# Shaping a minibinder for a DUF5405 protein

The target is a DUF5405 domain-containing protein, possibly represented here by just one domain.

Target sequence: MKVQIEGNLYIEHDGRQFIIKQYTGKLDSKGSEAYAAIGYYTKLEFAIKRLVQLKISESTAATLRELLTEVESIGEYIRSKIDF

The binder is a helical miniprotein of 93 residues.

Starting design: GKSFKEMKKLMKEQIEERKKIIRKNVKGASEETRKKIEKELEEFEKLPMKALEIVVYYFGPDEELFDMFLNILRRQGFSEEFLEKFRKLFKEL

Folding the sequences together gives this model.
């Protein structure tokens, strides 16, 4: 599994765990694409939870309604990328 | 957990107290106005409880996200005493 969430942000599975990767646009010492690992997760739901956290940390919501709407929208957005 | 159950209890108690105050203040209003207010009170009850569940479920021990939630509650009139109790319970999750 290798799925682009947005921009240089990917969720991948290496046969053991889900990994949130942020690719830098550079190559590593082996000539492979370099990335920063944001986190490692045993279940997809934990990776999705982390992605929601990352997106919502940028929130400017001022009301509970705005916050709830934003969390729901972010969750739907992330899941739409994965359910291909 | 025990701390999440206590947070739900405190939030529900605060919501019910605010509903009582609102109902008292509109007692002399028209039937149409009272019906509109009662419908709004039902929604008022649902949002904070759902928000609490989502914040605890998705954001776990992330104090920065929890502070964002507390700031929203503060703007909506929740007292500093209530918010401090909430913060303590969150740290115990």

The target's site is mostly helical. It mixes hydrophobic residues (Val52, Ile56, Leu64, Leu67, Leu68, Val71) with polar and charged ones (including Glu45, Lys49, Gln53, Arg65, Glu72 and Arg79), and takes in a loop bearing Ser59, Ala61, Ala62 and Thr63.

All structures and binding effects here are computed, not measured. Each design is compared with the baseline, meaning the best design so far.

## 1. I54W

Ile54, in the binder's second helix, packs against target Leu68 and Val71. Which predicted label fits I54W: beneficial, detrimental or neutral?

Result: Detrimental. The model cannot place this binder reliably. Tryptophan's broad ring is probably too large for the space between the helices.

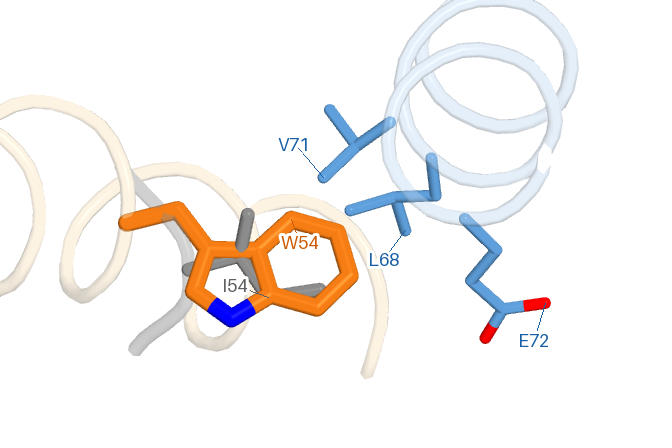
I54W beside target Leu68, Val71 and Glu72, with the old side chain gray, the new one orange and target residues blue. The close-ups each come from a single predicted structure, whose polar contacts are dashed; the text goes by what most predictions agree on, which may be fewer bonds.

## 2. V26A

Val26, in the binder's first helix, makes no lasting target contact. Is the computed effect of V26A on affinity enhancing, neutral or detrimental?

Result: Neutral. Alanine also stays clear of the target, which likely explains the indifference.

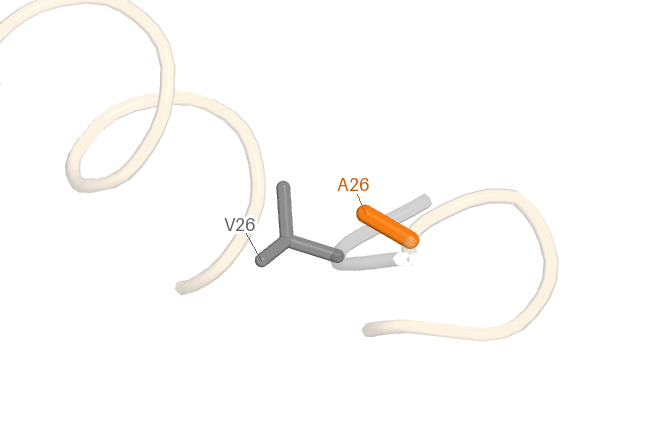
V26A, with no target residue near enough to show.

## 3. A51K+L65K

Binder Ala51 rests on target Leu68, while binder Leu65, in the third helix, covers target Gln53, Ile56 and Ser57. Would A51K+L65K be a stronger or a weaker candidate?

Result: Much weaker, the prediction suggests, and no dependable binding arrangement emerges. Both mutations put charge against hydrophobic surface, where burying it is costly. Either could be responsible.

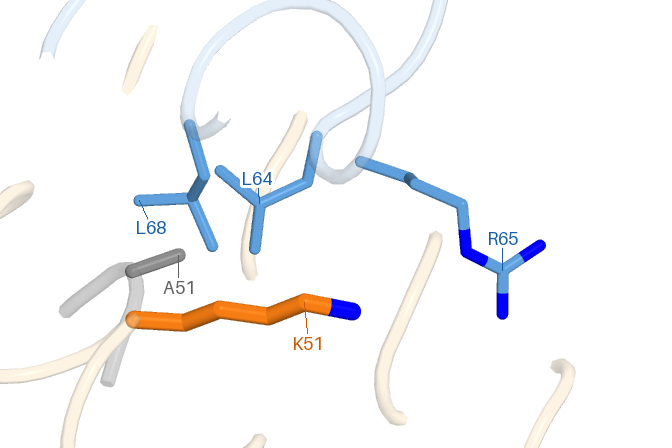
A51K near target Leu64, Arg65 and Leu68.

## 4. F59I

Phe59, in the binder's second helix, lies against target Ile56. What happens to predicted affinity with F59I?

Result: It holds steady. Isoleucine gives up the Ile56 contact and only grazes target Gln53. An aromatic ring seems dispensable here, at least when the replacement is hydrophobic.

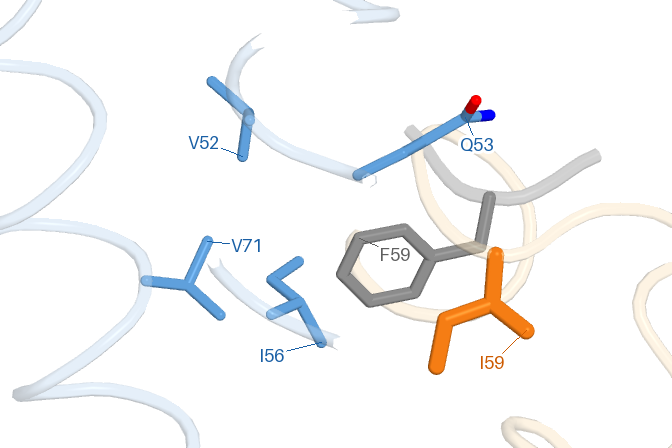
F59I among target Val52, Gln53, Ile56 and Val71.

## 5. F59L+L65I+I72V

Binder Phe59 and Leu65 both touch target Ile56, and binder Ile72 nestles against target Ala62, Thr63, Leu64 and Leu67. If the baseline acquires F59L+L65I+I72V, which way would predicted binding move?

Result: Downward, most likely. The complex becomes uncertain. All three replacements are hydrophobic, so shape may be the problem: the mutations remove a ring, shift a branch and shorten a side chain. Their separate effects are unknown.

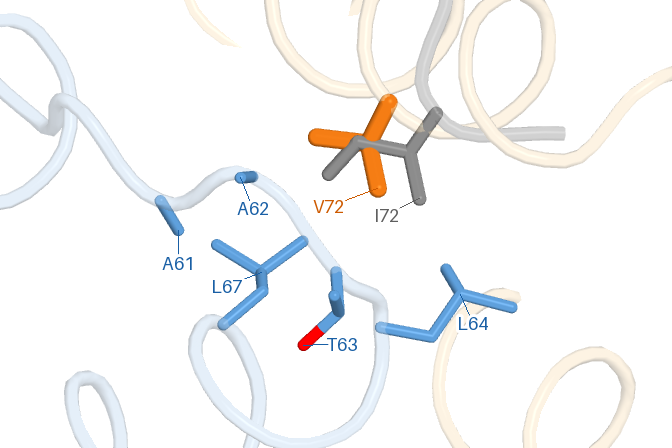
I72V beside target Ala61, Ala62, Thr63, Leu64 and Leu67.

## 6. L47F+A51I

In the binder's second helix, Leu47 leans on target Arg65 and Leu68, and Ala51 sits a turn away, also on Leu68. Is L47F+A51I predicted to be beneficial, detrimental or neutral?

Result: Detrimental. The model finds no convincing fit. Together, the larger side chains may crowd target Leu68 and hold the helices apart.

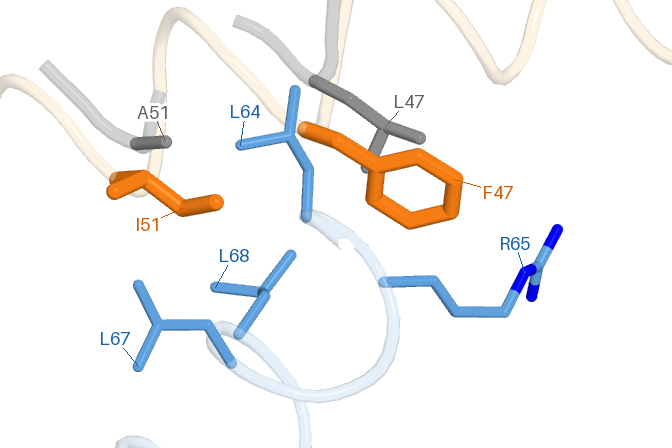
L47F+A51I facing target Leu64, Arg65, Leu67 and Leu68.

## 7. E43R+K50R

Binder Glu43 forms a salt bridge with target Arg65. Binder Lys50 forms another with target Glu72 and lies along target Leu68. How does the model classify E43R+K50R: enhancing, neutral or detrimental?

Result: Neutral. Both salt bridges disappear, as does binder Pro48's packing on target Leu64, but Arg50 of the binder still covers Leu68. The bridges apparently add little, perhaps because water competes for exposed charges.

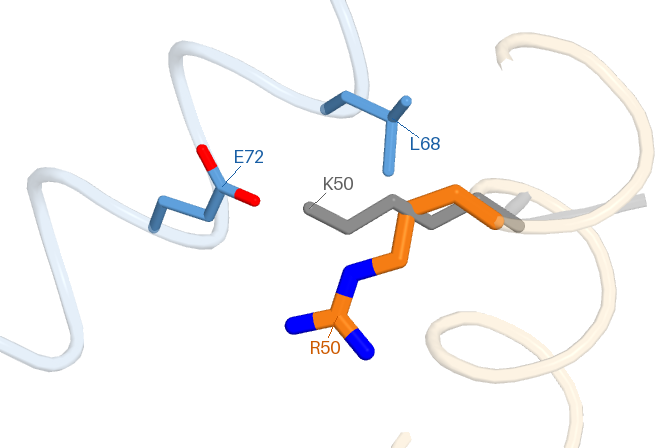
K50R next to target Leu68 and Glu72.

## 8. K50D+L73R

Binder Lys50 touches target Leu68 and Glu72, while Leu73, in the binder's third helix, packs on target Leu64. Would K50D+L73R make a stronger or a weaker candidate?

Result: Far weaker, by prediction, with no trustworthy placement. Aspartate is short and may repel Glu72, while arginine brings charge to a hydrophobic contact. This design cannot separate the two.

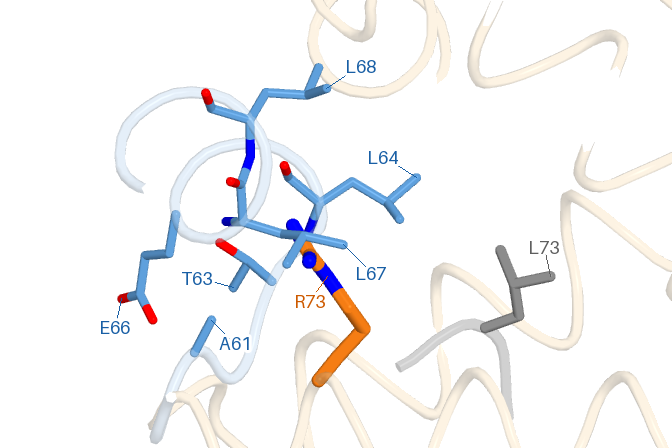
L73R, overlaid on the baseline's pose, near target Ala61, Thr63, Leu64, Glu66, Leu67 and Leu68.

## 9. I54V

Binder Ile54 meets target Leu68 and Val71. What happens to modelled affinity when I54V is introduced?

Result: It rises, and this design becomes the baseline. Valine keeps the same partners with one carbon fewer. Given tryptophan's poor showing, the space seems tight, and a smaller branched residue may let the helices settle together.

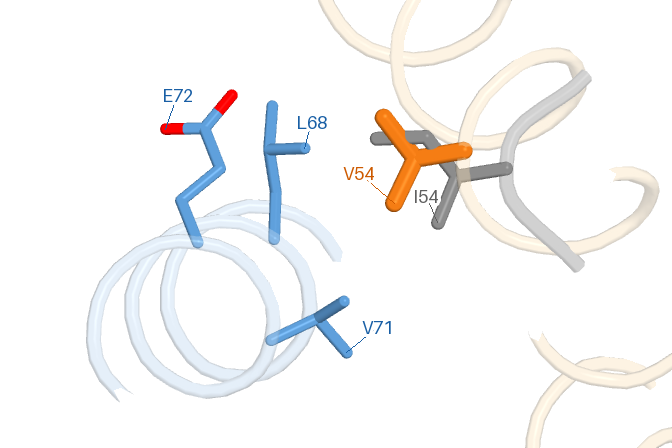
I54V beside target Leu68, Val71 and Glu72.

## 10. Y58Q+F59H

Binder Tyr58 packs on target Lys49, Val52 and Val71 and hydrogen-bonds to target Arg79, while its backbone bonds to target Gln53. Binder Phe59 touches target Ile56. With Y58Q+F59H, where would predicted binding go?

Result: Sharply downward, and the binder's position becomes unclear. More polar residues probably cover this hydrophobic patch poorly. The earlier tolerance of F59I casts suspicion on losing Tyr58, but histidine could also contribute.

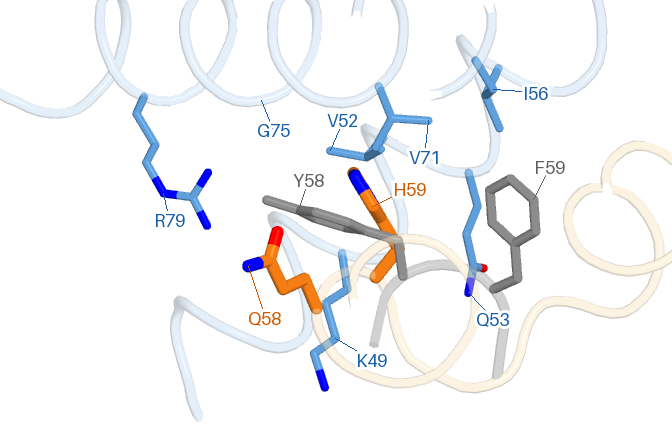
Y58Q+F59H, overlaid on the baseline's pose, among target Lys49, Val52, Gln53, Ile56, Val71, Gly75 and Arg79.

## 11. F44L

Phe44 belongs to the binder's second helix but has no consistent target contact. Which label does the prediction give F44L: beneficial, detrimental or neutral?

Result: Neutral. Leucine does not engage the target either, and presumably fills any role within the binder adequately.

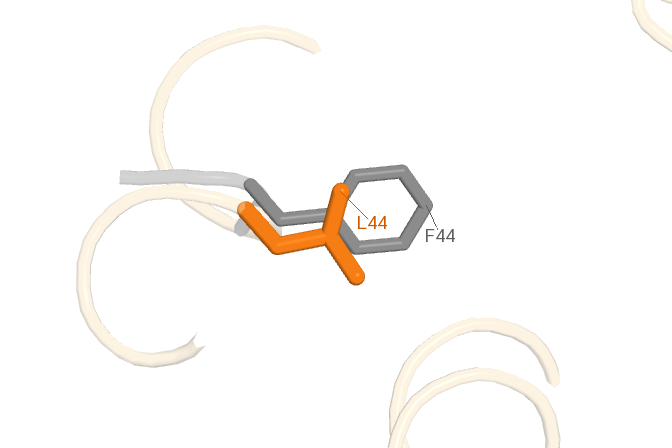
F44L, with no target residue within drawing range.

## 12. I22T+P48S+D62N

Binder Ile22, in the first helix, has no steady target partner. Binder Pro48 now only brushes target Leu64, and Asp62, in a binder loop, brushes target Arg50. Is the expected effect of I22T+P48S+D62N enhancing, neutral or detrimental?

Result: Enhancing, so all three mutations join the baseline. The contacts do not explain the gain, since the only addition is a faint touch between binder Asn62 and target Gln53. Replacing proline might regularize the second helix, but no mutation is tested alone.

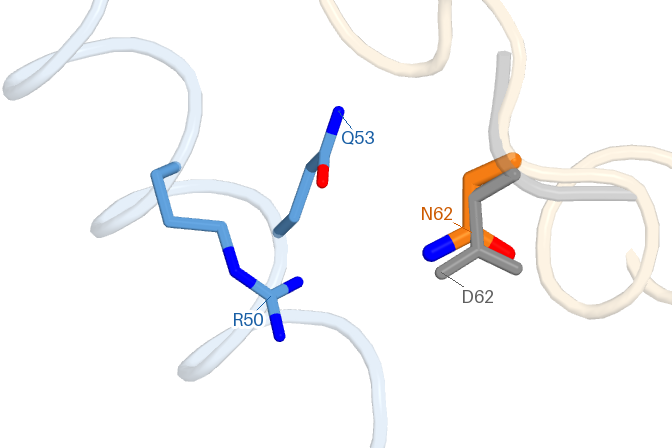
D62N near target Arg50 and Gln53.

## 13. A51M+V55M+R75W

Three binder residues lightly touch the target: Ala51 at Leu64 and Leu68, Val55 at Leu67, and Arg75 at Ala61 and Ala62. Would A51M+V55M+R75W be a stronger or a weaker candidate?

Result: Much weaker, according to the model. Both methionines pack on target Leu67, Met51 also reaches target Leu68, and Trp75 merely skims target Ala62. Meanwhile, binder Phe59, Met68 and Phe69 lose their respective contacts with target Val71, Ser59 and Leu67. The added bulk seems to displace existing packing.

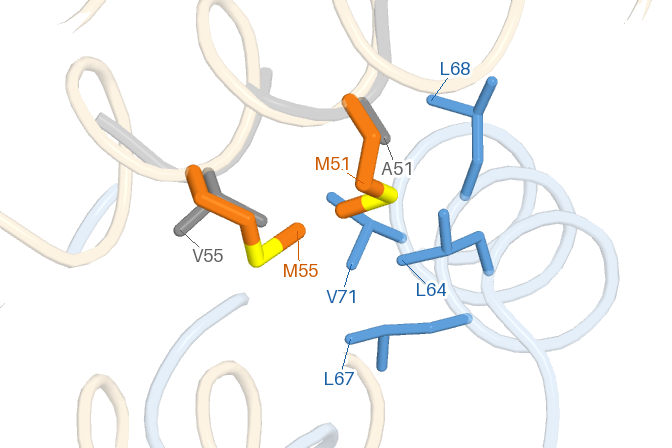
A51M+V55M against target Leu64, Leu67, Leu68 and Val71.

## 14. L73K

Binder Leu73 sits against target Leu64. What does L73K do to computed affinity?

Result: Affinity falls steeply. Lysine still reaches Leu64, and binder Ala51 and Arg75 gain contacts, but binder Phe69, Ile72 and Gln76 lose packing on target Leu67, Ala61 and Leu64, respectively. A charge here likely unsettles the third helix, which would also fit the design containing L73R.

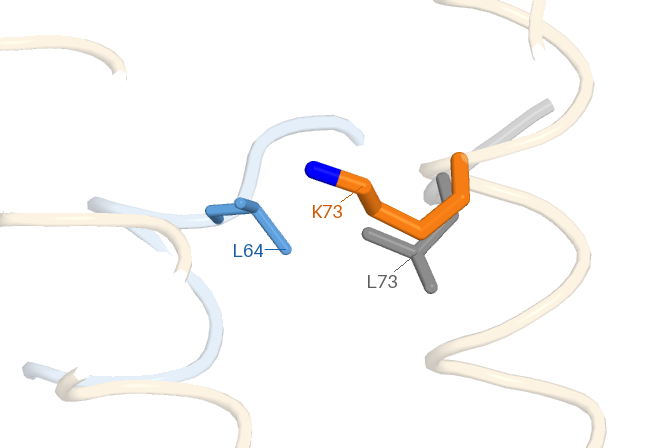
L73K beside target Leu64.

## 15. L47S

Binder Leu47 now packs on target Leu64 and Arg65. If the baseline acquires L47S, which way would modelled binding move?

Result: Downward. Serine keeps only the Arg65 contact. Binder Arg75 and Gln76 gain hydrogen bonds to the target's backbone, but binder Phe59, Phe69 and Ile72 each lose some packing. The polar gains apparently cannot replace hydrophobic coverage.

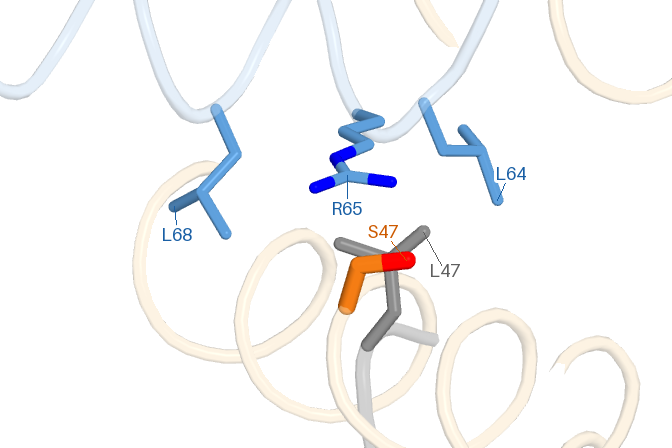
L47S near target Leu64, Arg65 and Leu68.

## 16. S3K+G60R

Ser3, in the binder's first helix, makes no regular target contact, and Gly60, in the loop after the second helix, just grazes target Gln53. Is S3K+G60R predicted to be beneficial, detrimental or neutral?

Result: Beneficial, and both mutations are kept. The backbone of binder Arg60 hydrogen-bonds to Gln53, while Lys3 stays off the target. Binder Met68 and Gln76 lose their packing on target Ser59 and Leu64. A firmer loop may help, though neither mutation can be credited alone.

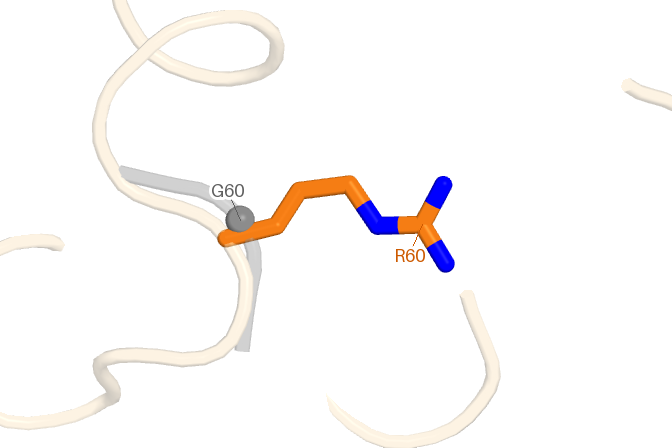
G60R, with no target residue close enough to appear.

## What this target wants

The best design carries S3K+I22T+P48S+I54V+G60R+D62N. Its interface is modelled with confidence, and it is predicted to bind far better than the starting design.

Final design: GKKFKEMKKLMKEQIEERKKITRKNVKGASEETRKKIEKELEEFEKLSMKALEVVVYYFRPNEELFDMFLNILRRQGFSEEFLEKFRKLFKEL

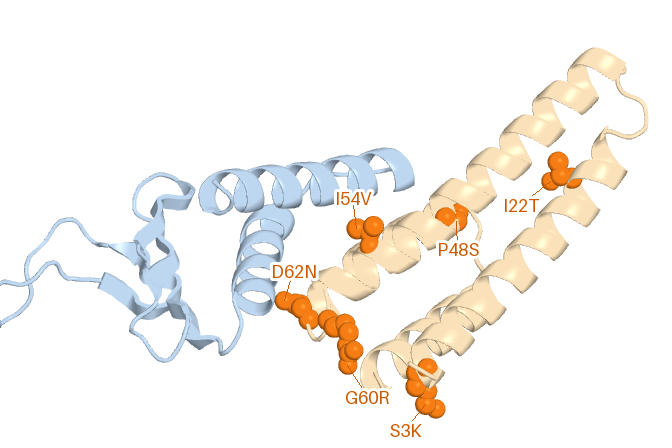
The final complex, with the target pale blue, the binder pale orange and the mutated side chains as orange spheres.

The predictions favor closely fitted hydrophobic side chains on the binder's second and third helices. Target Leu64 is covered by binder Leu47, Phe69, Ile72 and Leu73, and the loss of leucine at 47 or 73 is costly. Compact Val54 suits target Leu68 and Val71, and is the only gain traced to a single mutation.

Further along, binder Tyr58 combines ring packing with hydrogen bonds, binder Tyr57 engages target Glu45 and Lys49, and binder Phe59 and Leu65 cover target Ile56. Position 59 also accepts isoleucine. Binder position 50 accommodates lysine or arginine along target Leu68, and the original salt bridges appear optional. The binder loop bearing Arg60 and Asn62 suits the model, though both arrive with other mutations.

The predictions argue against tryptophan at binder position 54, charge at 73 and serine at 47. On the weaker evidence of combined mutations, they also favor keeping 51 and 55 small, 58 and 59 largely hydrophobic, and Leu65 and Ile72 unchanged.